The target is an NTP transferase domain-containing protein from an Omnitrophica bacterium, and the sequence used may represent one domain of it. The binding site combines helical surfaces with neighbouring loops, including a long stretch near the C-terminus.

Target sequence: MSKIIGAILCGGEGRTAGCHKAGLVQPNGLTIIENIYNAIDTFCQETVLVGHAQDVPDSLGHLKNVPDNYSHCGPMGALEAILNSDLGDLYMIAPCQEYAADPRIYDLLLMHEKEAPLVVRQAGQTFPLLGLFPANLRTLATQHIAYDTLELNSFLQISGAGRLDLPLPATGGEPVPERSRNLNV

Starting minibinder, 66 residues: MSWSDYFSYVLIVFYEDGTKVEFSLSEKVAQAALKDIEKGRPFKFNLDIDPNKKIKKAEVKEKEKQ

A model of the two together, with the target as the first chain:
């Protein structure tokens, strides 16, 4: 069984990145980052924070933090850092966003672990920071940094990452709030 | 498609007011949530559980095949 490490990408280069919203309280009384942690950690041997997260609640103050190895490389820098961390064989990666707080996403990714690398897709939109990434991509990630190829879509294409389709938002039965936002920068 | 197309189990949460909510989940997630409820621990998942309602009980059942 592969050693699966959860990684919450909370360190943006800008203060308006998702990490400044990590402390916002959701209807269940927990912060966004706490909800993501609870969802992803269920499926992982350990969960860590990547980058410089602000407003991390005390309940998560004990988590390891993996800093970026290269400054000013955006989300590609965070991917490079976790893939080169030597923490595990497989990385379950999530951005610090409300849409990443559903445990069913990680449950489904784990059911398809043999198809990794995988990222999720919903309503035709790919979420390149929400997925399952094998450790063997570490060299490719560092090469993307070294050649200043920082676009996540290029990394996904060259790595051969598949797409795991999520259910469409808010249909049938009881409505589910669809507050997901994709911050593809 | 829906979450029910992916998962074979249902977590059923009964509230003390007589209402209920159901979630299609894997067995692992459903049993973990049931364990939290039975031990009186806070429900840790950000599922659509009403935080203003008291939970009476919960059950996990496997869906019938087909």
């Amino acid at each position: 069984m592969s050693k699966i490490i959860g990684a919450i990408l909370c360190g943006g280069e800008g203060r308006t990145a998702g990490c400044h919203k990590a402390g916002l309280v959701q209807p269940n009384g927990l912060t966004i980052i706490e909800n993501i942690y609870n969802a992803i950690d269920t499926f992982c041997q350990e969960t860590v924070l990547v980058g410089h997260a602000q407003d991390v609640p005390d309940s998560l103050g004990h988590l390891k933090n993996v800093p970026d190895n290269y400054s000013h490389c955006g989300p590609m820098g965070a991917l490079e850092a976790i893939l080169n961390s030597d923490l595990g064989d497989l990385y379950m990666i999530a951005p610090c966003q409300e849409y990443a707080a559903d445990p069913r996403i990680y449950d489904l990714l784990l059911m398809h672990e043999k198809e990794a690398p995988l990222v999720v897709r919903q309503a035709g939109q790919t979420f390149p920071l929400l997925g399952l990434f094998p450790a063997n991509l570490r060299t490719l990630a560092t090469q993307h940094i070294a050649y200043d190829t920082l676009e996540l879509n290029s990394f996904l294409q060259i790595s051969g990452a598949g797409r795991l389709d999520l259910p469409l938002p808010a249909t049938g039965g009881e409505p589910v709030p669809e507050r997901s936002r994709n911050l593809n920068v | 498609m829906s979450w029910s197309d992916y998962f074979s189990y249902v977590l059923i949460v009964f509230y003390e007011d007589g209402t209920k909510v159901e979630f299609s989940l894997s067995e692992k997630v459903a049993q973990a949530a049931l364990k939290d409820i039975e031990k009186g621990r806070p429900f840790k998942f950000n599922l659509d559980i009403d935080p203003n309602k008291k939970i009476k009980k919960a059950e996990v059942k496997e869906k019938e095949k087909q």

All structures are computed, and each effect reflects how a predicted interface is rated, not a measurement. Each candidate is built on, and compared with, the best design so far, called the reference. Mutations are always in the binder.

The first candidate carries K63F, at a loop lysine with no stable target contact. The mutation is predicted to be beneficial and enters the reference. F63 has no stable contact either, and although binder M1 now rests on target P167, the contacts do not clearly explain the gain.

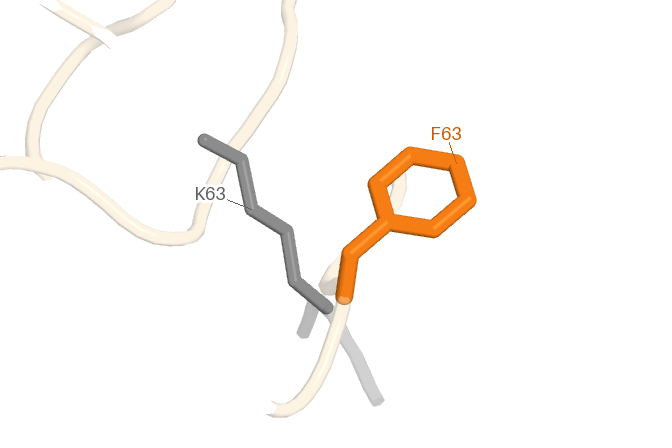
K63F, with the old side chain gray and the new one orange; target residues, blue in close-ups, are too distant to appear here. These views use one predicted model apiece and draw its polar contacts as dashes; some don't hold up in repeat predictions, and the text doesn't count them.

In S2T+W3M+L47T, the main contact residue is W3, which lies against target R104 and P167; S2 only grazes target P167 and E174, and L47 grazes R104. The set is predicted to be strongly deleterious. No reliable binding pose emerges, possibly because methionine cannot replace the broad indole surface, though the other mutations may contribute.

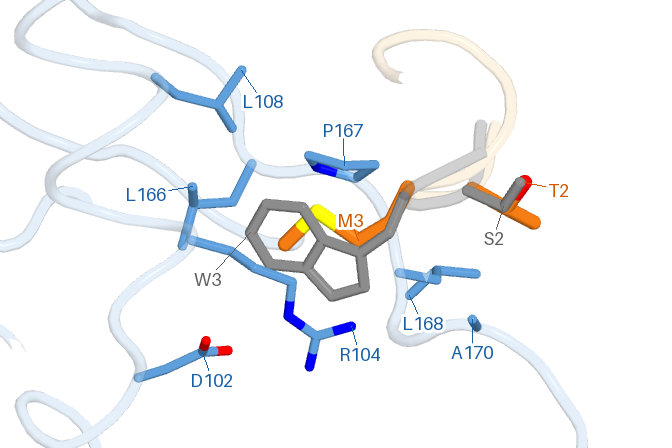
W3M and S2T near target R104, L108 and P167.

W3S+F45L+P51Q changes the same tryptophan, along with F45, which sits on target A39 and P103, and P51, which meets target P27. The predicted effect is again strongly deleterious, and the binder cannot be placed with confidence. Shrinking two aromatic loop residues at once probably removes too much nonpolar surface.

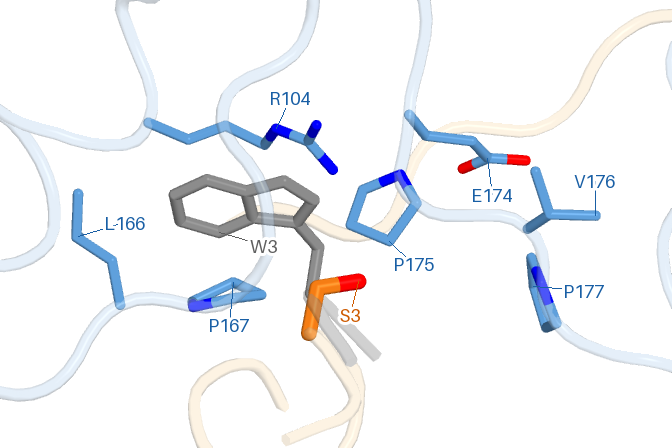
W3S near target R104, P167 and E174.

Y6L+F7Y+S26Q alters three loop contacts. Y6 covers target L108 and P167 and hydrogen-bonds to the D165 backbone, F7 lies on target R104, D107 and M111, and S26 hydrogen-bonds to D107. This combination is predicted to be highly deleterious. With its pose uncertain, lost packing cannot be distinguished from lost hydrogen bonding.

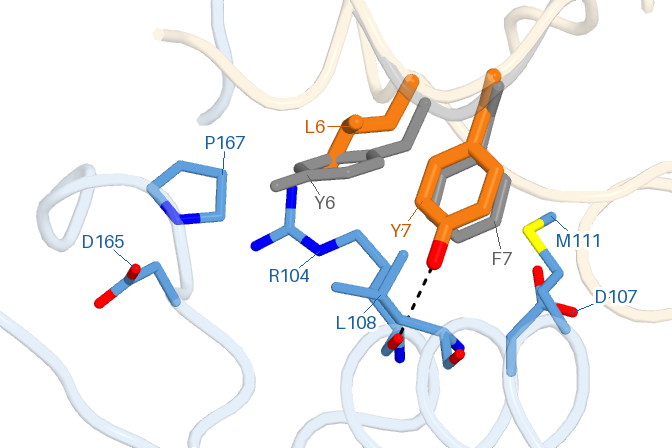
F7Y and Y6L beside target D107, L108, M111 and P167.

E22T+L25F+F45Y involves two residues of the second strand: E22, which skims target G173 and E174, and L25, which contacts target R104. F45 rests on target A39 and P103. The candidate is predicted to be beneficial and becomes the reference. Y45 retains its packing and adds a hydrogen bond to target T42, F25 stays on R104, and T22 remains peripheral. The binder S24 backbone also gains a hydrogen bond to R104. Tyrosine plausibly suits a nonpolar patch with a polar rim, but its contribution is not isolated.

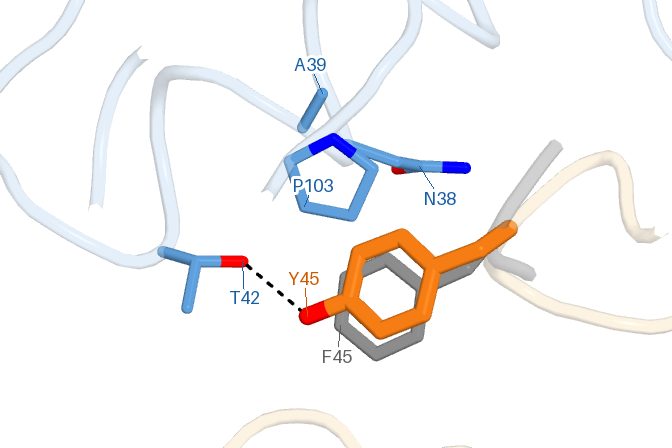
F45Y among target N38, A39, T42 and P103.

M1F+F7M+E62D replaces M1, on target P167; F7, on target R104, D107 and M111; and third-strand E62, which brushes target R181. A strongly deleterious effect is predicted. Yet F1 extends across target D165, L166 and P167, M7 keeps the same partners, and packing grows elsewhere. D62 loses contact and binder Y6 loses its hydrogen bond to D165, so the added packing apparently does not offset what is given up.

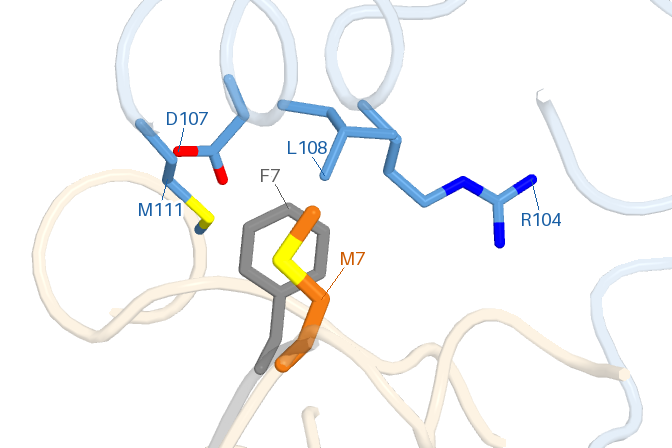
F7M against target R104, D107, L108 and M111.

F7L alone changes the ring that lies on that same target helix. It is predicted to be strongly deleterious, leaving no dependable pose. Since leucine is also hydrophobic, the patch seems to need the size or flat shape of phenylalanine.

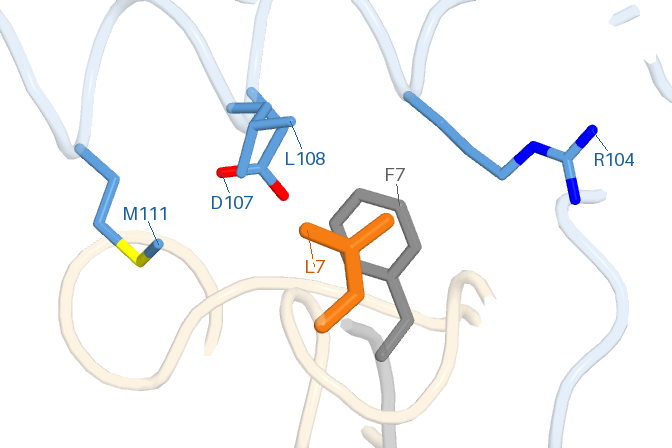
F7L with target R104, D107, L108 and M111.

F63D replaces a ring that, in the current reference, lies against target P177. The prediction is strongly deleterious. D63 holds no stable contact and the binder shifts, gaining a backbone hydrogen bond from S26 to target D107 but losing the S24 bond to target R104 and the packing of M1 on target P167 and Y45 on target A39. A small carboxylate is probably a poor partner for proline's nonpolar ring.

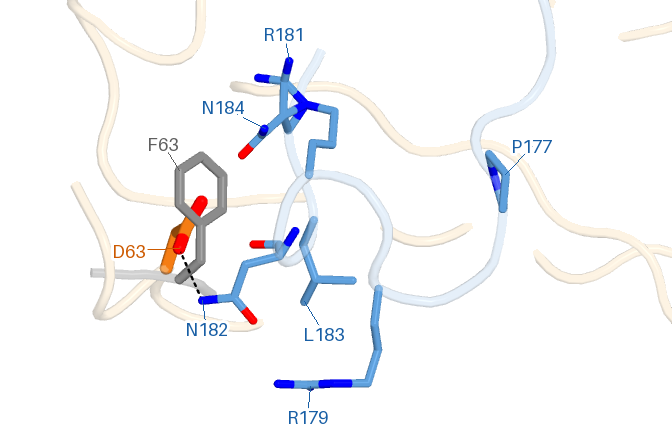
F63D near target P177, R179 and R181.

E62A removes the glutamate at the edge of target R181 and is predicted to be deleterious. A62 makes no lasting contact, and the bond from binder S24 to target R104 disappears. The glutamate may supply a charge attraction despite its marginal contact.

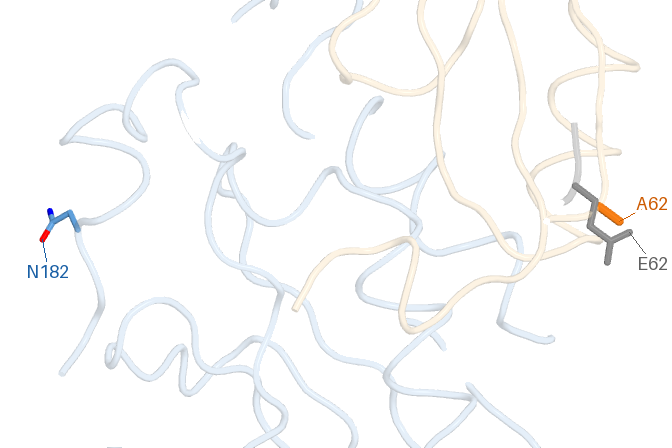
E62A beside target N182.

S24L changes a second-strand serine whose backbone hydrogen-bonds to target R104 and E174. This mutation is predicted to be severely deleterious. No trustworthy pose results, suggesting that leucine is too bulky where the backbone approaches the target so closely.

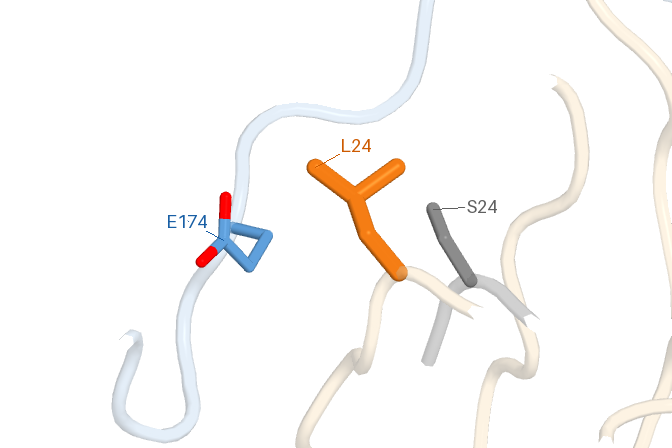
S24L beside target E174.

F25K+K61L+F63Y affects residues resting on target R104, N182 and P177, respectively. Together they are predicted to be strongly deleterious, and the binder's placement becomes uncertain. Repulsion between K25 and target R104 is one possible cause.

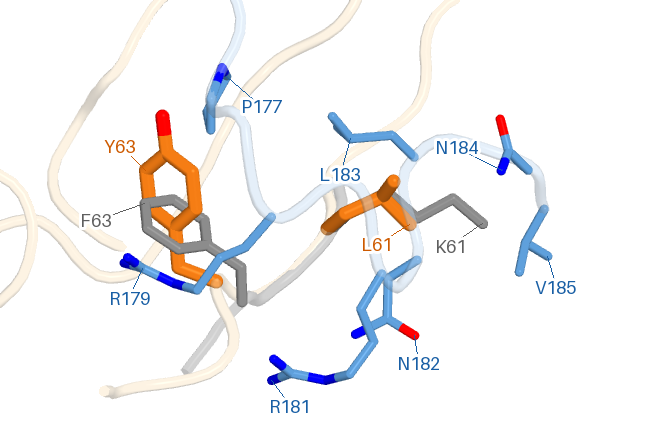
F63Y and K61L, superimposed on the reference pose, near target P177, N182 and N184.

W3K+K44A+N46A replaces W3, on target R104 and P167, and two polar loop residues. K44 contacts target N38 and bonds to it through its backbone, while N46 meets target Q26, N28 and N35 and hydrogen-bonds to the N28 backbone. The result is predicted to be highly deleterious, with no reliable pose. A positive charge near R104 and the trimmed loop side chains could both contribute.

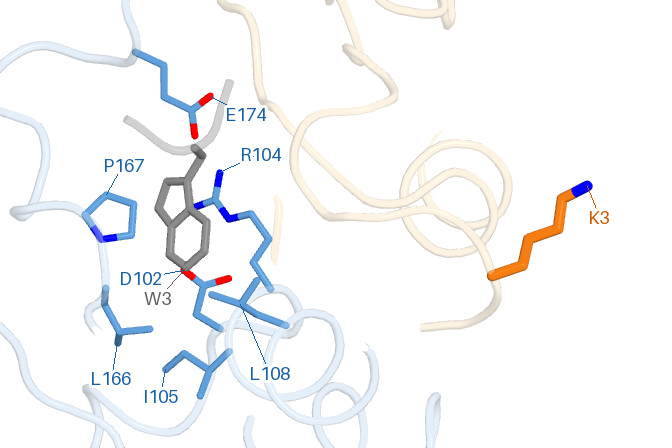
W3K, superimposed on the reference pose, near target R104, I105 and P167.

Y6N+Y45W+N46L changes three residues that hydrogen-bond to target D165, T42 and N28, respectively. It too is predicted to be strongly deleterious. N6 retains only target L108, W45 bonds to the target N38 backbone instead of T42, and L46 reaches target A101 but loses the N28 bond. Packing increases elsewhere, while binder S24 loses its bond to R104. Losing the ring at position 6 and placing leucine among amides may outweigh the gains.

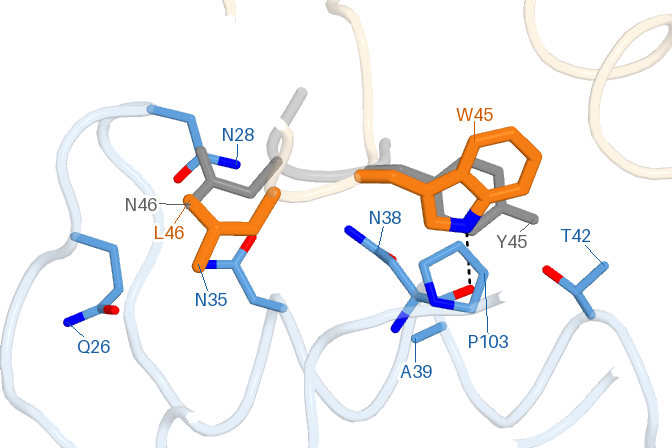
Y45W and N46L among target N28, N35, N38 and T42.

F23Y adds a hydroxyl to a second-strand residue in slight contact with target E174. A deleterious effect is predicted. Y23 now lies on target G173, but the bond between binder S24 and target R104 is lost, perhaps because the strand adjusts to fit the hydroxyl.

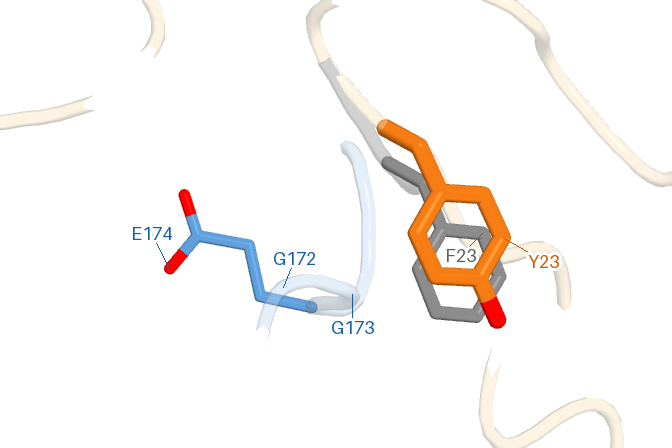
F23Y beside target G172, G173 and E174.

E62D, now on its own, shortens the glutamate bordering target R181 and is predicted to be deleterious. D62 has no stable contact, although binder D48 gains one with target T171. As both alanine and aspartate fall short, reach seems to matter as well as charge. The larger loss with M1F+F7M+E62D suggests an additional cost from M1F, F7M or both.

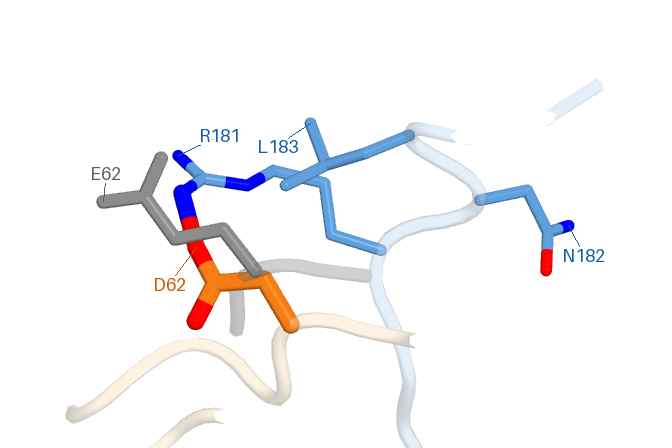
E62D near target R181, N182 and L183.

F25Y+K44A+E59Q alters F25, on target R104; K44, on target N38; and third-strand E59, which grazes target V185. The set is predicted to be deleterious. Y25 and A44 keep their packing, Q59 has no stable contact, and binder P42 meets target L30. However, the hydrogen bonds from binder positions 44, 6 and 24 to target N38, D165 and R104 vanish, as does M1 packing on target P167. These scattered losses may explain the decline.

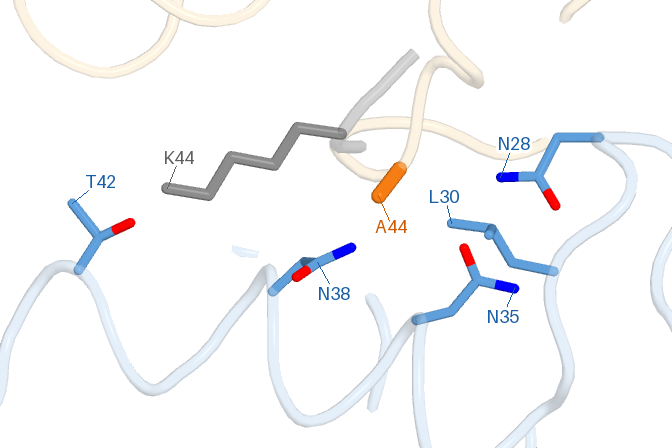
K44A near target L30, N35 and N38.

Y6F+F43P+N46Q changes Y6, bonded to the target D165 backbone, and binder loop residues F43 and N46, both hydrogen-bonded to target N28. This candidate is predicted to be beneficial and becomes the reference. All three bonds are lost, but F6 still covers target L108 and P167, and binder M1 gains contact with D165. P43 only skims N28, while Q46 lies against target Q26 and N35 and hydrogen-bonds to N35. The ring at position 6 appears more important than its hydroxyl; proline may stiffen the loop and glutamine may reach N35 better, though no single mutation can be credited.

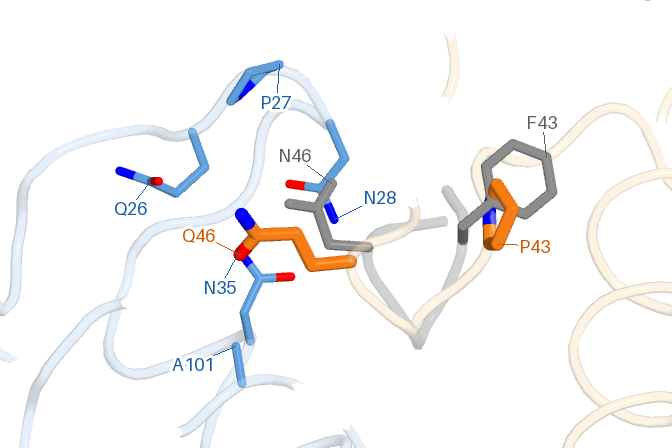
N46Q and F43P near target Q26, N28 and N35.

The best design therefore carries Y6F+E22T+L25F+F43P+F45Y+N46Q+K63F. It is predicted to be far better than the starting design, and its interface is modelled with confidence.

Final sequence: MSWSDFFSYVLIVFYEDGTKVTFSFSEKVAQAALKDIEKGRPPKYQLDIDPNKKIKKAEVKEFEKQ

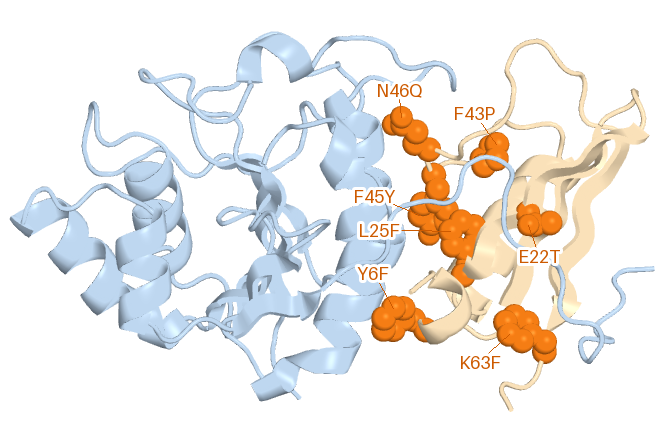
The final complex, with the target pale blue, the binder pale orange and the mutated side chains as orange spheres.

Against this target, the predictions favor aromatic binder residues: W3, F6, F7 and F25 over the target surface formed by R104, L108, M111 and P167, and F63 on target P177. They favor polar groups along the rim, with binder Y45 bonding to target T42 while covering A39 and P103, Q46 bonding to target N35, S26 to target D107, and the K44 backbone to target N38. Binder position 24 is best kept as a small serine, and position 62 as a full-length glutamate. Single mutations argue against leucine at 7 or 24, tyrosine at 23, shorter side chains at 62 and aspartate at 63. Combined mutations also caution, less specifically, against removing the rings at 3, 6, 25 and 45, and show that more contacts alone do not make a better predicted interface.